# Minibinder design against a YhcG N-terminal domain-containing protein

The target was a bacterial YhcG N-terminal domain-containing protein, possibly a single domain of it.

Target sequence: MAKRTTPAENTVYNNIRTVLVTARQKVYSAVNSAMVEAYWEIGRQIMEAQENQRAEYGTGLIKYLSERLTKEFGKGFTVTNLKYMRQFYSVFPIGHTLCDQLSWSHYRLLIRIENEPRREFYLKECVECNWSVRQLERQITSFFYERLLATRQEGKESVKHQKSSHRKEADGRK

Starting 75-residue minibinder: SPEEEDYAAAQLLLDALRSQREDIREDYDDPDEAREEEEEALHNFSFYLRYIKGLPYEIEETPDGDFVIRRVEPQ

Co-folded model of the target and the binder:
């Protein structure tokens, strides 16, 4: 009595499911790209306003903006987040291509890295490996870049002599 | 109708947000860190829907932790 599902019906279902999943993925990417671009532009506006005035602006302008933007547009415009947006523009100024695979949360982690070669390494690795925000954070806090550089140096030492001294775990927590 | 198409677009964003929330929950061991990322995602999707797509909808989280689309009045 139960109507059996034919292979043709399953194929149609799977095709439609793929369409919907693809559309959802496109929406996710569009949201990320749009918000990142908006936050970059907000950072530019803040930076240029503060530089044009020559006077000490600091927290006065950003606090004012935080209060007004929060009232009008809701959460997401804390003083801290606006400072990150300003820093974001400073790190990636006009002419720098932003990656649409990365979210605002990814960029917030990357801009806190002051050393440019280190920051560029994590950015490129994150894009190539498609790291989540959490995975990017773990790689940064576990000093992946620095360990990679040390491995190259140990490789040279190992060719001459091996058995690198194994450091006792220094209360490493994960 | 245009209104039905607008609502369908809002529902698609809501579904994408639900999917991202599950991804966040799978990535984080610490619920507080996951919660911060979930709130960021909710803000970004809701802002995008209302202010970038210009549709008369917001996404709200209910006390039960579900997401709903709420129609917003013109400013």
């Amino acid at each position: 009595m139960a109507k059996r599902t034919t292979p043709a019906e399953n194929t149609v279902y799977n095709n439609i499911r793929t369409v919907l999943v693809t559309a959802r993925q496109k929406v996710y990417s569009a949201v990320n790209s749009a918000m990142v671009e908006a936050y970059w532009e907000i950072g530019r506006q803040i930076m240029e306003a503060q530089e044009n005035q020559r006077a000490e602006y600091g927290t006065g302008l950003i606090k004012y903006l935080s209060e007004r933007l929060t009232k009008e547009f809701g959460k997401g415009f804390t003083v801290t987040n606006l400072k990150y947006m300003r820093q974001f523009y400073s790190v990636f100024p006009i002419g720098h291509t932003l990656c649409d695979q990365l979210s605002w949360s990814h960029y917030r982690l990357l801009i806190r890295i002051e050393n440019e070669p280190r920051r560029e390494f994590y950015l490129k690795e994150c894009v190539e490996c498609n790291w989540s925000v959490r995975q990017l954070e773990r790689q940064i806090t576990s000093f992946f870049y620095e360990r990679l550089l040390a491995t190259r140096q140990e490789g040279k030492e190992s060719v001459k002599h091996q058995k690198s001294s194994h450091r006792k775990e220094a209360d490493g927590r994960k | 109708s245009p209104e039905e198409e607008d609502y369908a677009a809002a529902q698609l964003l809501l579904d994408a947000l639900r999917s991202q929330r599950e991804d966040i929950r799978e990535d984080y061991d610490d619920p507080d860190e996951a919660r911060e990322e979930e709130e960021e995602a909710l803000h970004n999707f809701s802002f995008y829907l209302r202010y970038i797509k210009g549709l008369p909808y917001e996404i709200e989280e209910t006390p039960d932790g579900d997401f709903v689309i709420r129609r917003v009045e013109p400013q």

The site on the target comprised a largely hydrophobic helical stretch from R24 to Y39, a turn from E72 to F77, and a more polar region around S105, R108 and R134. The binder met it mainly with two helices. All structures and effects below were computed, and none has been confirmed by experiment. Each design was built on and compared with the template, the best sequence up to that point. Swaps always refer to binder residues.

1. E33N/Y51S gave lower predicted affinity. In helix 2, E33 had formed a salt bridge with target R134, albeit near the like charge of E137, whereas asparagine found no steady partner. Serine at 51 still touched target F73 but lost the tyrosine's hydrogen bond to the E72 backbone. Either loss could have been responsible, and the template was unchanged.

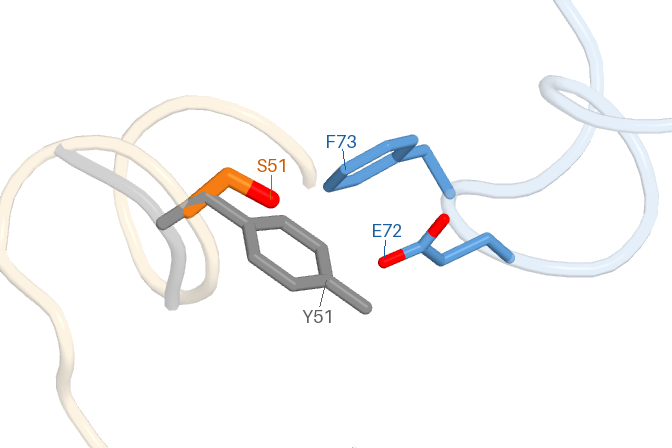
Y51S beside target E72 and F73, with the old side chain in gray, the new one in orange and target residues in blue. In every panel, a dashed line is a polar contact in that particular model; the text counts only contacts that most of the models share.

2. H43F was predicted to be beneficial and became the template. The helix 2 histidine had hydrogen-bonded to target Y39 and the K75 backbone while resting against G76 and F77. Phenylalanine gave up both bonds but extended the packing to G74. Glycines leave the backbone exposed, so a flat, nonpolar ring probably suited this turn better than a polar one.

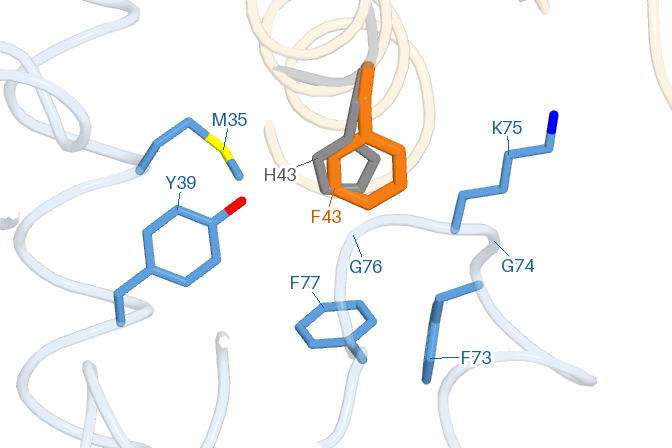
H43F with target Y39 and the turn from F73 to F77.

3. L12H/D15F left predicted affinity about the same and was not kept. In helix 1, histidine lost the leucine's contact with target V27, while residue 15 only grazed target R24 as either aspartate or phenylalanine. Both positions seemed peripheral.

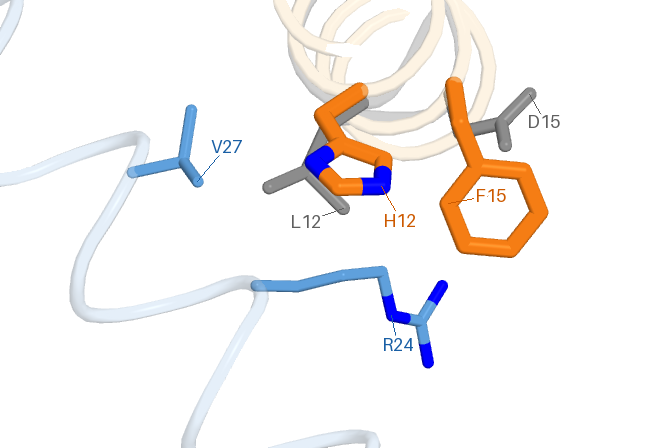
L12H/D15F near target R24 and V27.

4. E37N/E40Q was predicted to be neutral, so the template stood. Both helix 2 glutamates had formed salt bridges with target R108, and the uncharged amides removed them. Binder N37 preserved a hydrogen bond to target S105, and Q40 settled against target W104. These exposed charge pairs may have contributed little, or the new packing may have offset their loss.

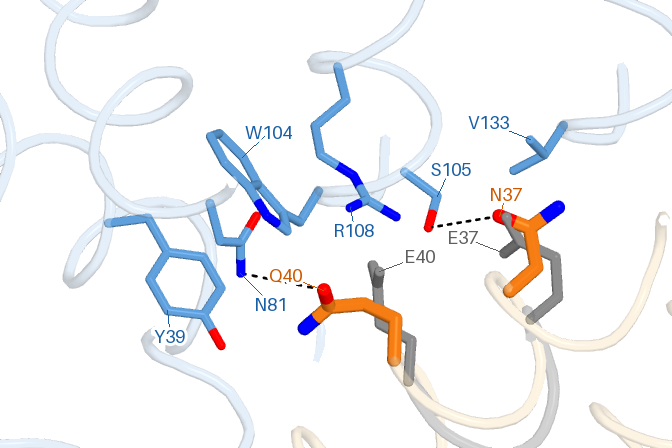
E37N/E40Q with target W104, S105 and R108.

5. For D27E/Y28W, predicted affinity was essentially unchanged, and neither swap was retained. The longer acid at 27, in helix 1, kept the hydrogen bond to target S132 and the contact with R134. Tryptophan in the following loop spread from target R134 onto V133 and E137. Binder E33 also came close to target E137, a repulsion that might have cancelled any gain.

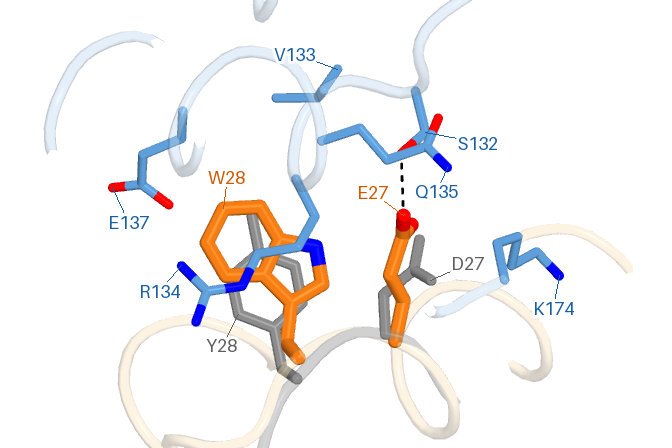
D27E/Y28W alongside target S132, V133, R134 and E137.

6. D27W/E40H was predicted to be deleterious and was discarded. Tryptophan lay across target S132, V133 and R134 and made a backbone hydrogen bond to R134, but the aspartate's bond to S132 disappeared. Binder Y28 lost its contact with that arginine, while binder D29 gained a salt bridge to it. Histidine at 40 hardly reached target R108. Since design 4 had tolerated losing the bridge at 40, the bulky tryptophan was the likelier cause, though it was not tested alone.

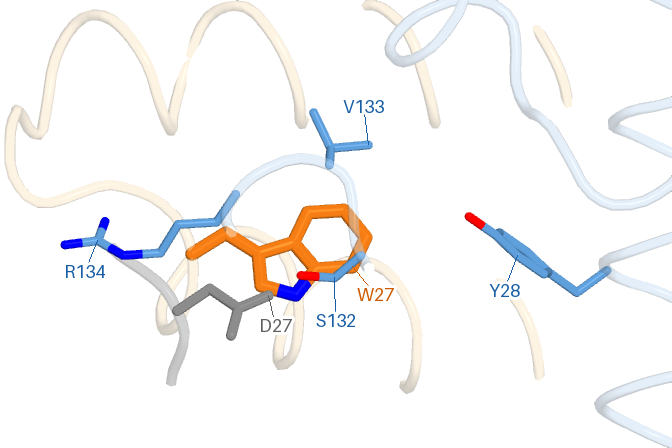
D27W against target S132, V133 and R134.

7. With D23E/F45Y, predicted affinity was higher, and both swaps entered the template. The helix 1 aspartate had lacked a stable partner, but glutamate, one carbon longer, packed against target Y28 and hydrogen-bonded to it. In helix 2, tyrosine kept the phenylalanine's contact with target V31 but not the one with target Y28. The added reach at 23 was a plausible explanation, although the two effects could not be separated.

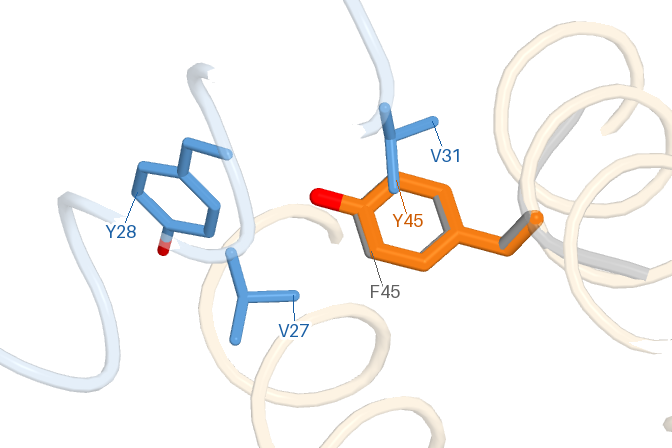
F45Y with target V27, Y28 and V31.

8. Predicted affinity was lower for E23Q/Y51W, which was set aside. Glutamine lost both the packing and the hydrogen bond to target Y28, although binder S19 picked up a bond to that tyrosine. Residue 51 touched target F73 before and after, so the larger ring found no new partner. The contacts pointed toward a need for the carboxylate at 23, without excluding a poor fit for tryptophan.

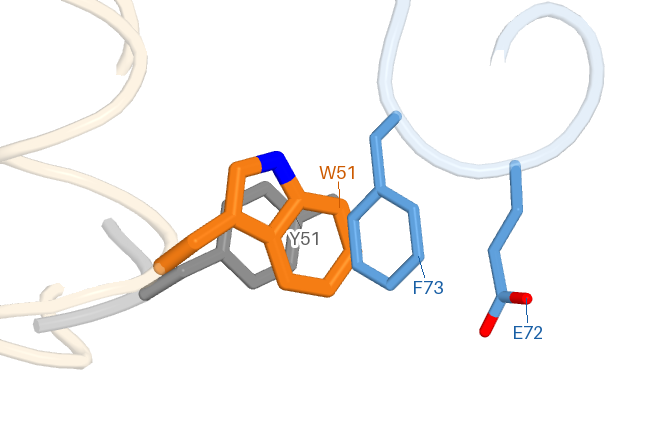
Y51W next to target E72 and F73.

9. Q20M/N44E was predicted to be beneficial and was carried forward as the template. Methionine in helix 1 kept the glutamine's packing and backbone hydrogen bond with target Y28. Glutamate in helix 2, like asparagine, lay against target M35 and hydrogen-bonded to Y39. The unchanged contacts did not explain the gain. Both new residues tend to favor helices, and methionine offers an aromatic ring a less polar surface, but these remained possibilities only.

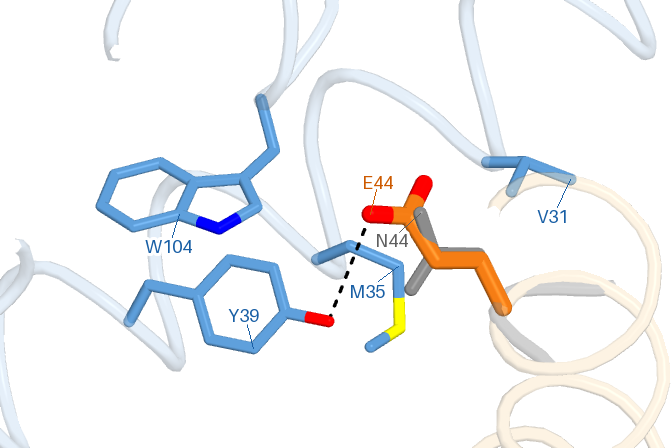
N44E among target V31, M35, Y39 and W104.

10. E23S/F47D gave far lower predicted affinity and was dropped. Serine no longer engaged target Y28, although binder A16 gained a backbone hydrogen bond to it. In helix 2, F47 had nestled among target M35, F73 and F77, whereas aspartate only brushed F73. Binder F43 also came away from target G76 and F77, and binder S19 lost its bond to target R24. Putting a charge in place of a ring in this hydrophobic cluster probably did much of the damage.

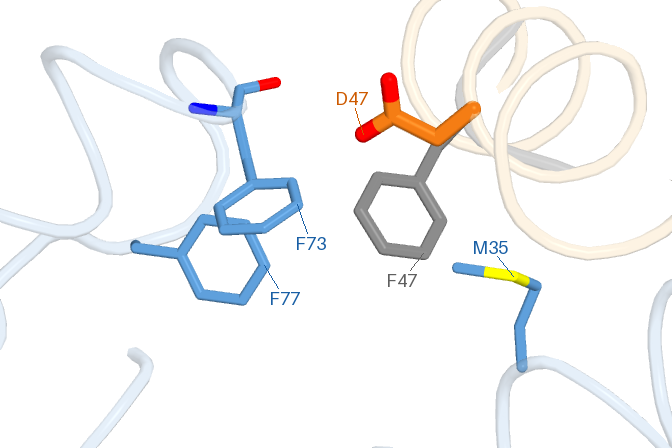
F47D facing target M35, F73 and F77.

11. Y48I alone was predicted to be strongly deleterious, leaving the template in place. The helix 2 tyrosine had covered target A30, V31 and A34, while isoleucine left A30 and shifted toward M35. Binder E44 lost its bond to target Y39, and binder A16 and S19 lost contacts with target Y28 and R24, respectively. New salt bridges, from binder E23 to target R24 and binder E33 to target R134, did not compensate. The shallow surface formed by these small residues apparently needed a broad ring more than a branched aliphatic group.

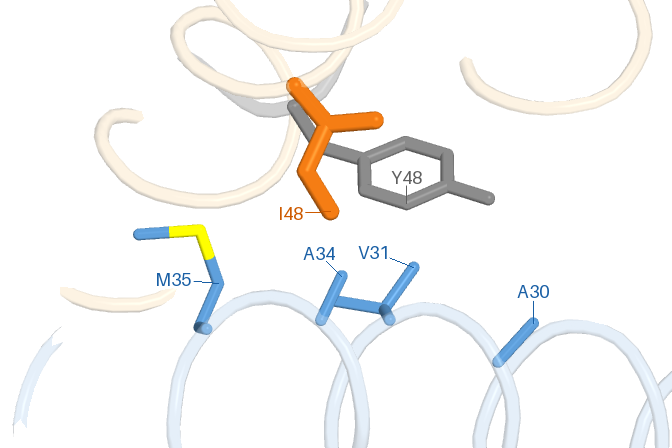
Y48I over target A30, V31, A34 and M35.

12. L12Y made no appreciable difference to predicted affinity and was not adopted. Tyrosine touched target V27 as leucine had, while binder A16 lost contact with target Y28. Together with design 3, this suggested that position 12 was permissive.

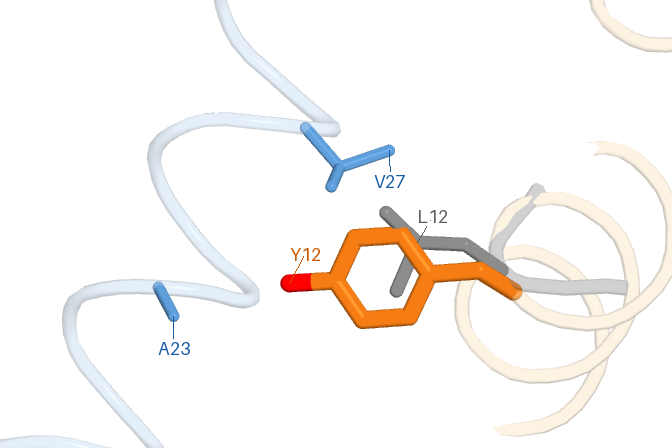
L12Y near target A23 and V27.

13. Predicted affinity was much lower with A16K/Y51N, so the template stayed. The helix 1 alanine had fitted against target V27 and Y28, but lysine kept only the latter. Binder L12 and L13 moved onto target Y28, binder S19 left target R24, and binder M20 lost its backbone hydrogen bond, suggesting that the long, charged side chain had displaced the helix. Asparagine at 51 still touched target F73 but lost the bond to the E72 backbone, so either swap could have contributed.

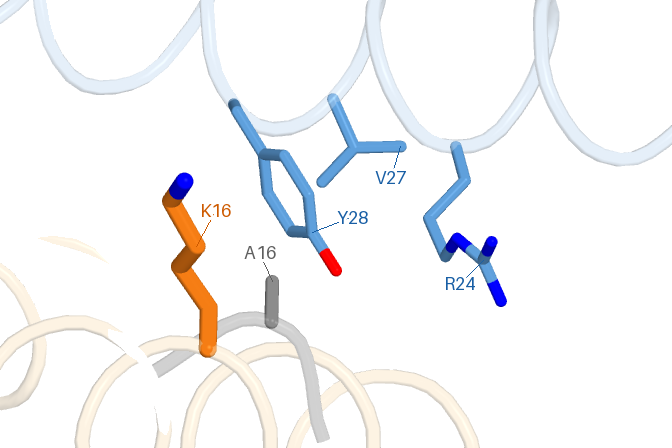
A16K with target R24, V27 and Y28.

14. E37Y was predicted to be neutral and was not kept. In this template, E37 hydrogen-bonded to target S105 and touched V133, and tyrosine packed against both without the bond. Binder E44 gained packing with target Y39, while binder S19 lost its bond to target R24. As in design 4, position 37 did not appear to need a charge.

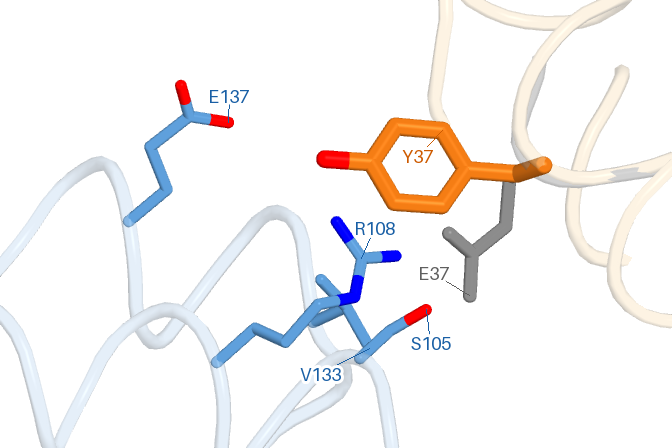
E37Y with target S105, R108, V133 and E137.

15. Y28W on its own left predicted affinity about level, and the template was retained. As in design 5, the binder's loop tryptophan added target V133 and E137 to the existing R134 contact. Covering more of this partly charged surface brought no evident benefit.

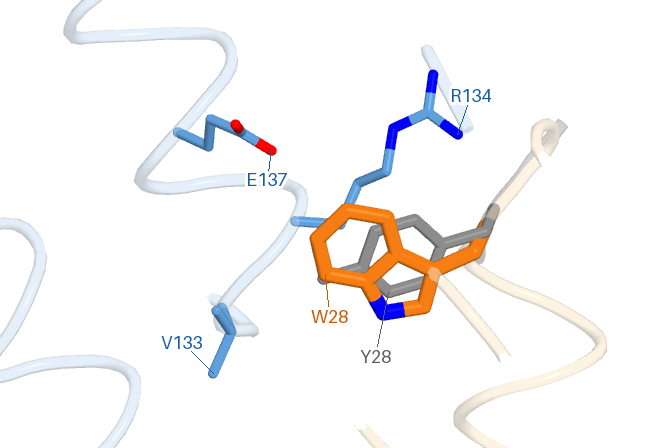
Y28W against target V133, R134 and E137.

The best design overall was design 9, carrying Q20M/D23E/H43F/N44E/F45Y. Its predicted affinity was far higher than that of the starting binder, and its interface was modelled with confidence.

Final sequence: SPEEEDYAAAQLLLDALRSMREEIREDYDDPDEAREEEEEALFEYSFYLRYIKGLPYEIEETPDGDFVIRRVEPQ

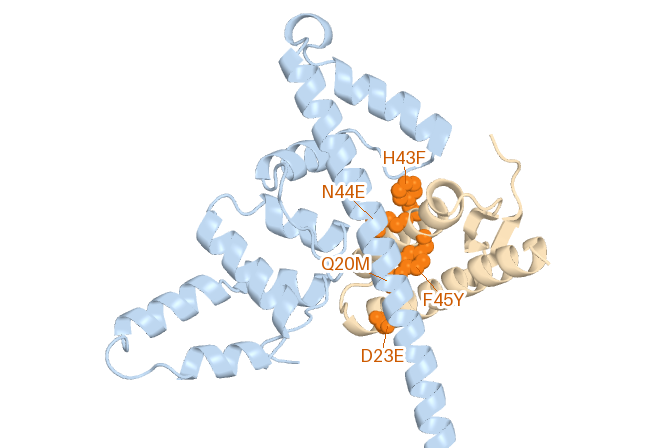
The final complex, with the target in pale blue, the binder in pale orange and side chains that differ from the start as orange spheres.

The predictions favored an aromatic face on binder helix 2: F43 on the target's glycine-rich turn, F47 among target M35, F73 and F77, and Y48 across target A30, V31 and A34. Only 43 and 48 were tested singly. Binder Y51 also seemed worth keeping, since every design that replaced it fared worse, though always alongside another swap. On helix 1, they favored a small residue at 16 against target V27 and a glutamate at 23 able to reach target Y28. Binder M20, E44 and Y45 were favored only as members of pairs. Binder positions 12, 15, 28 and 37 tolerated change, and neither the salt bridges to target R108 nor a larger ring near target R134 offered a clear advantage. The changes to avoid were those accompanying lower predicted affinity: losing the ring at 48, placing a charge at 47, removing the acid at 23, and adding bulk at 16 or a large ring at 27.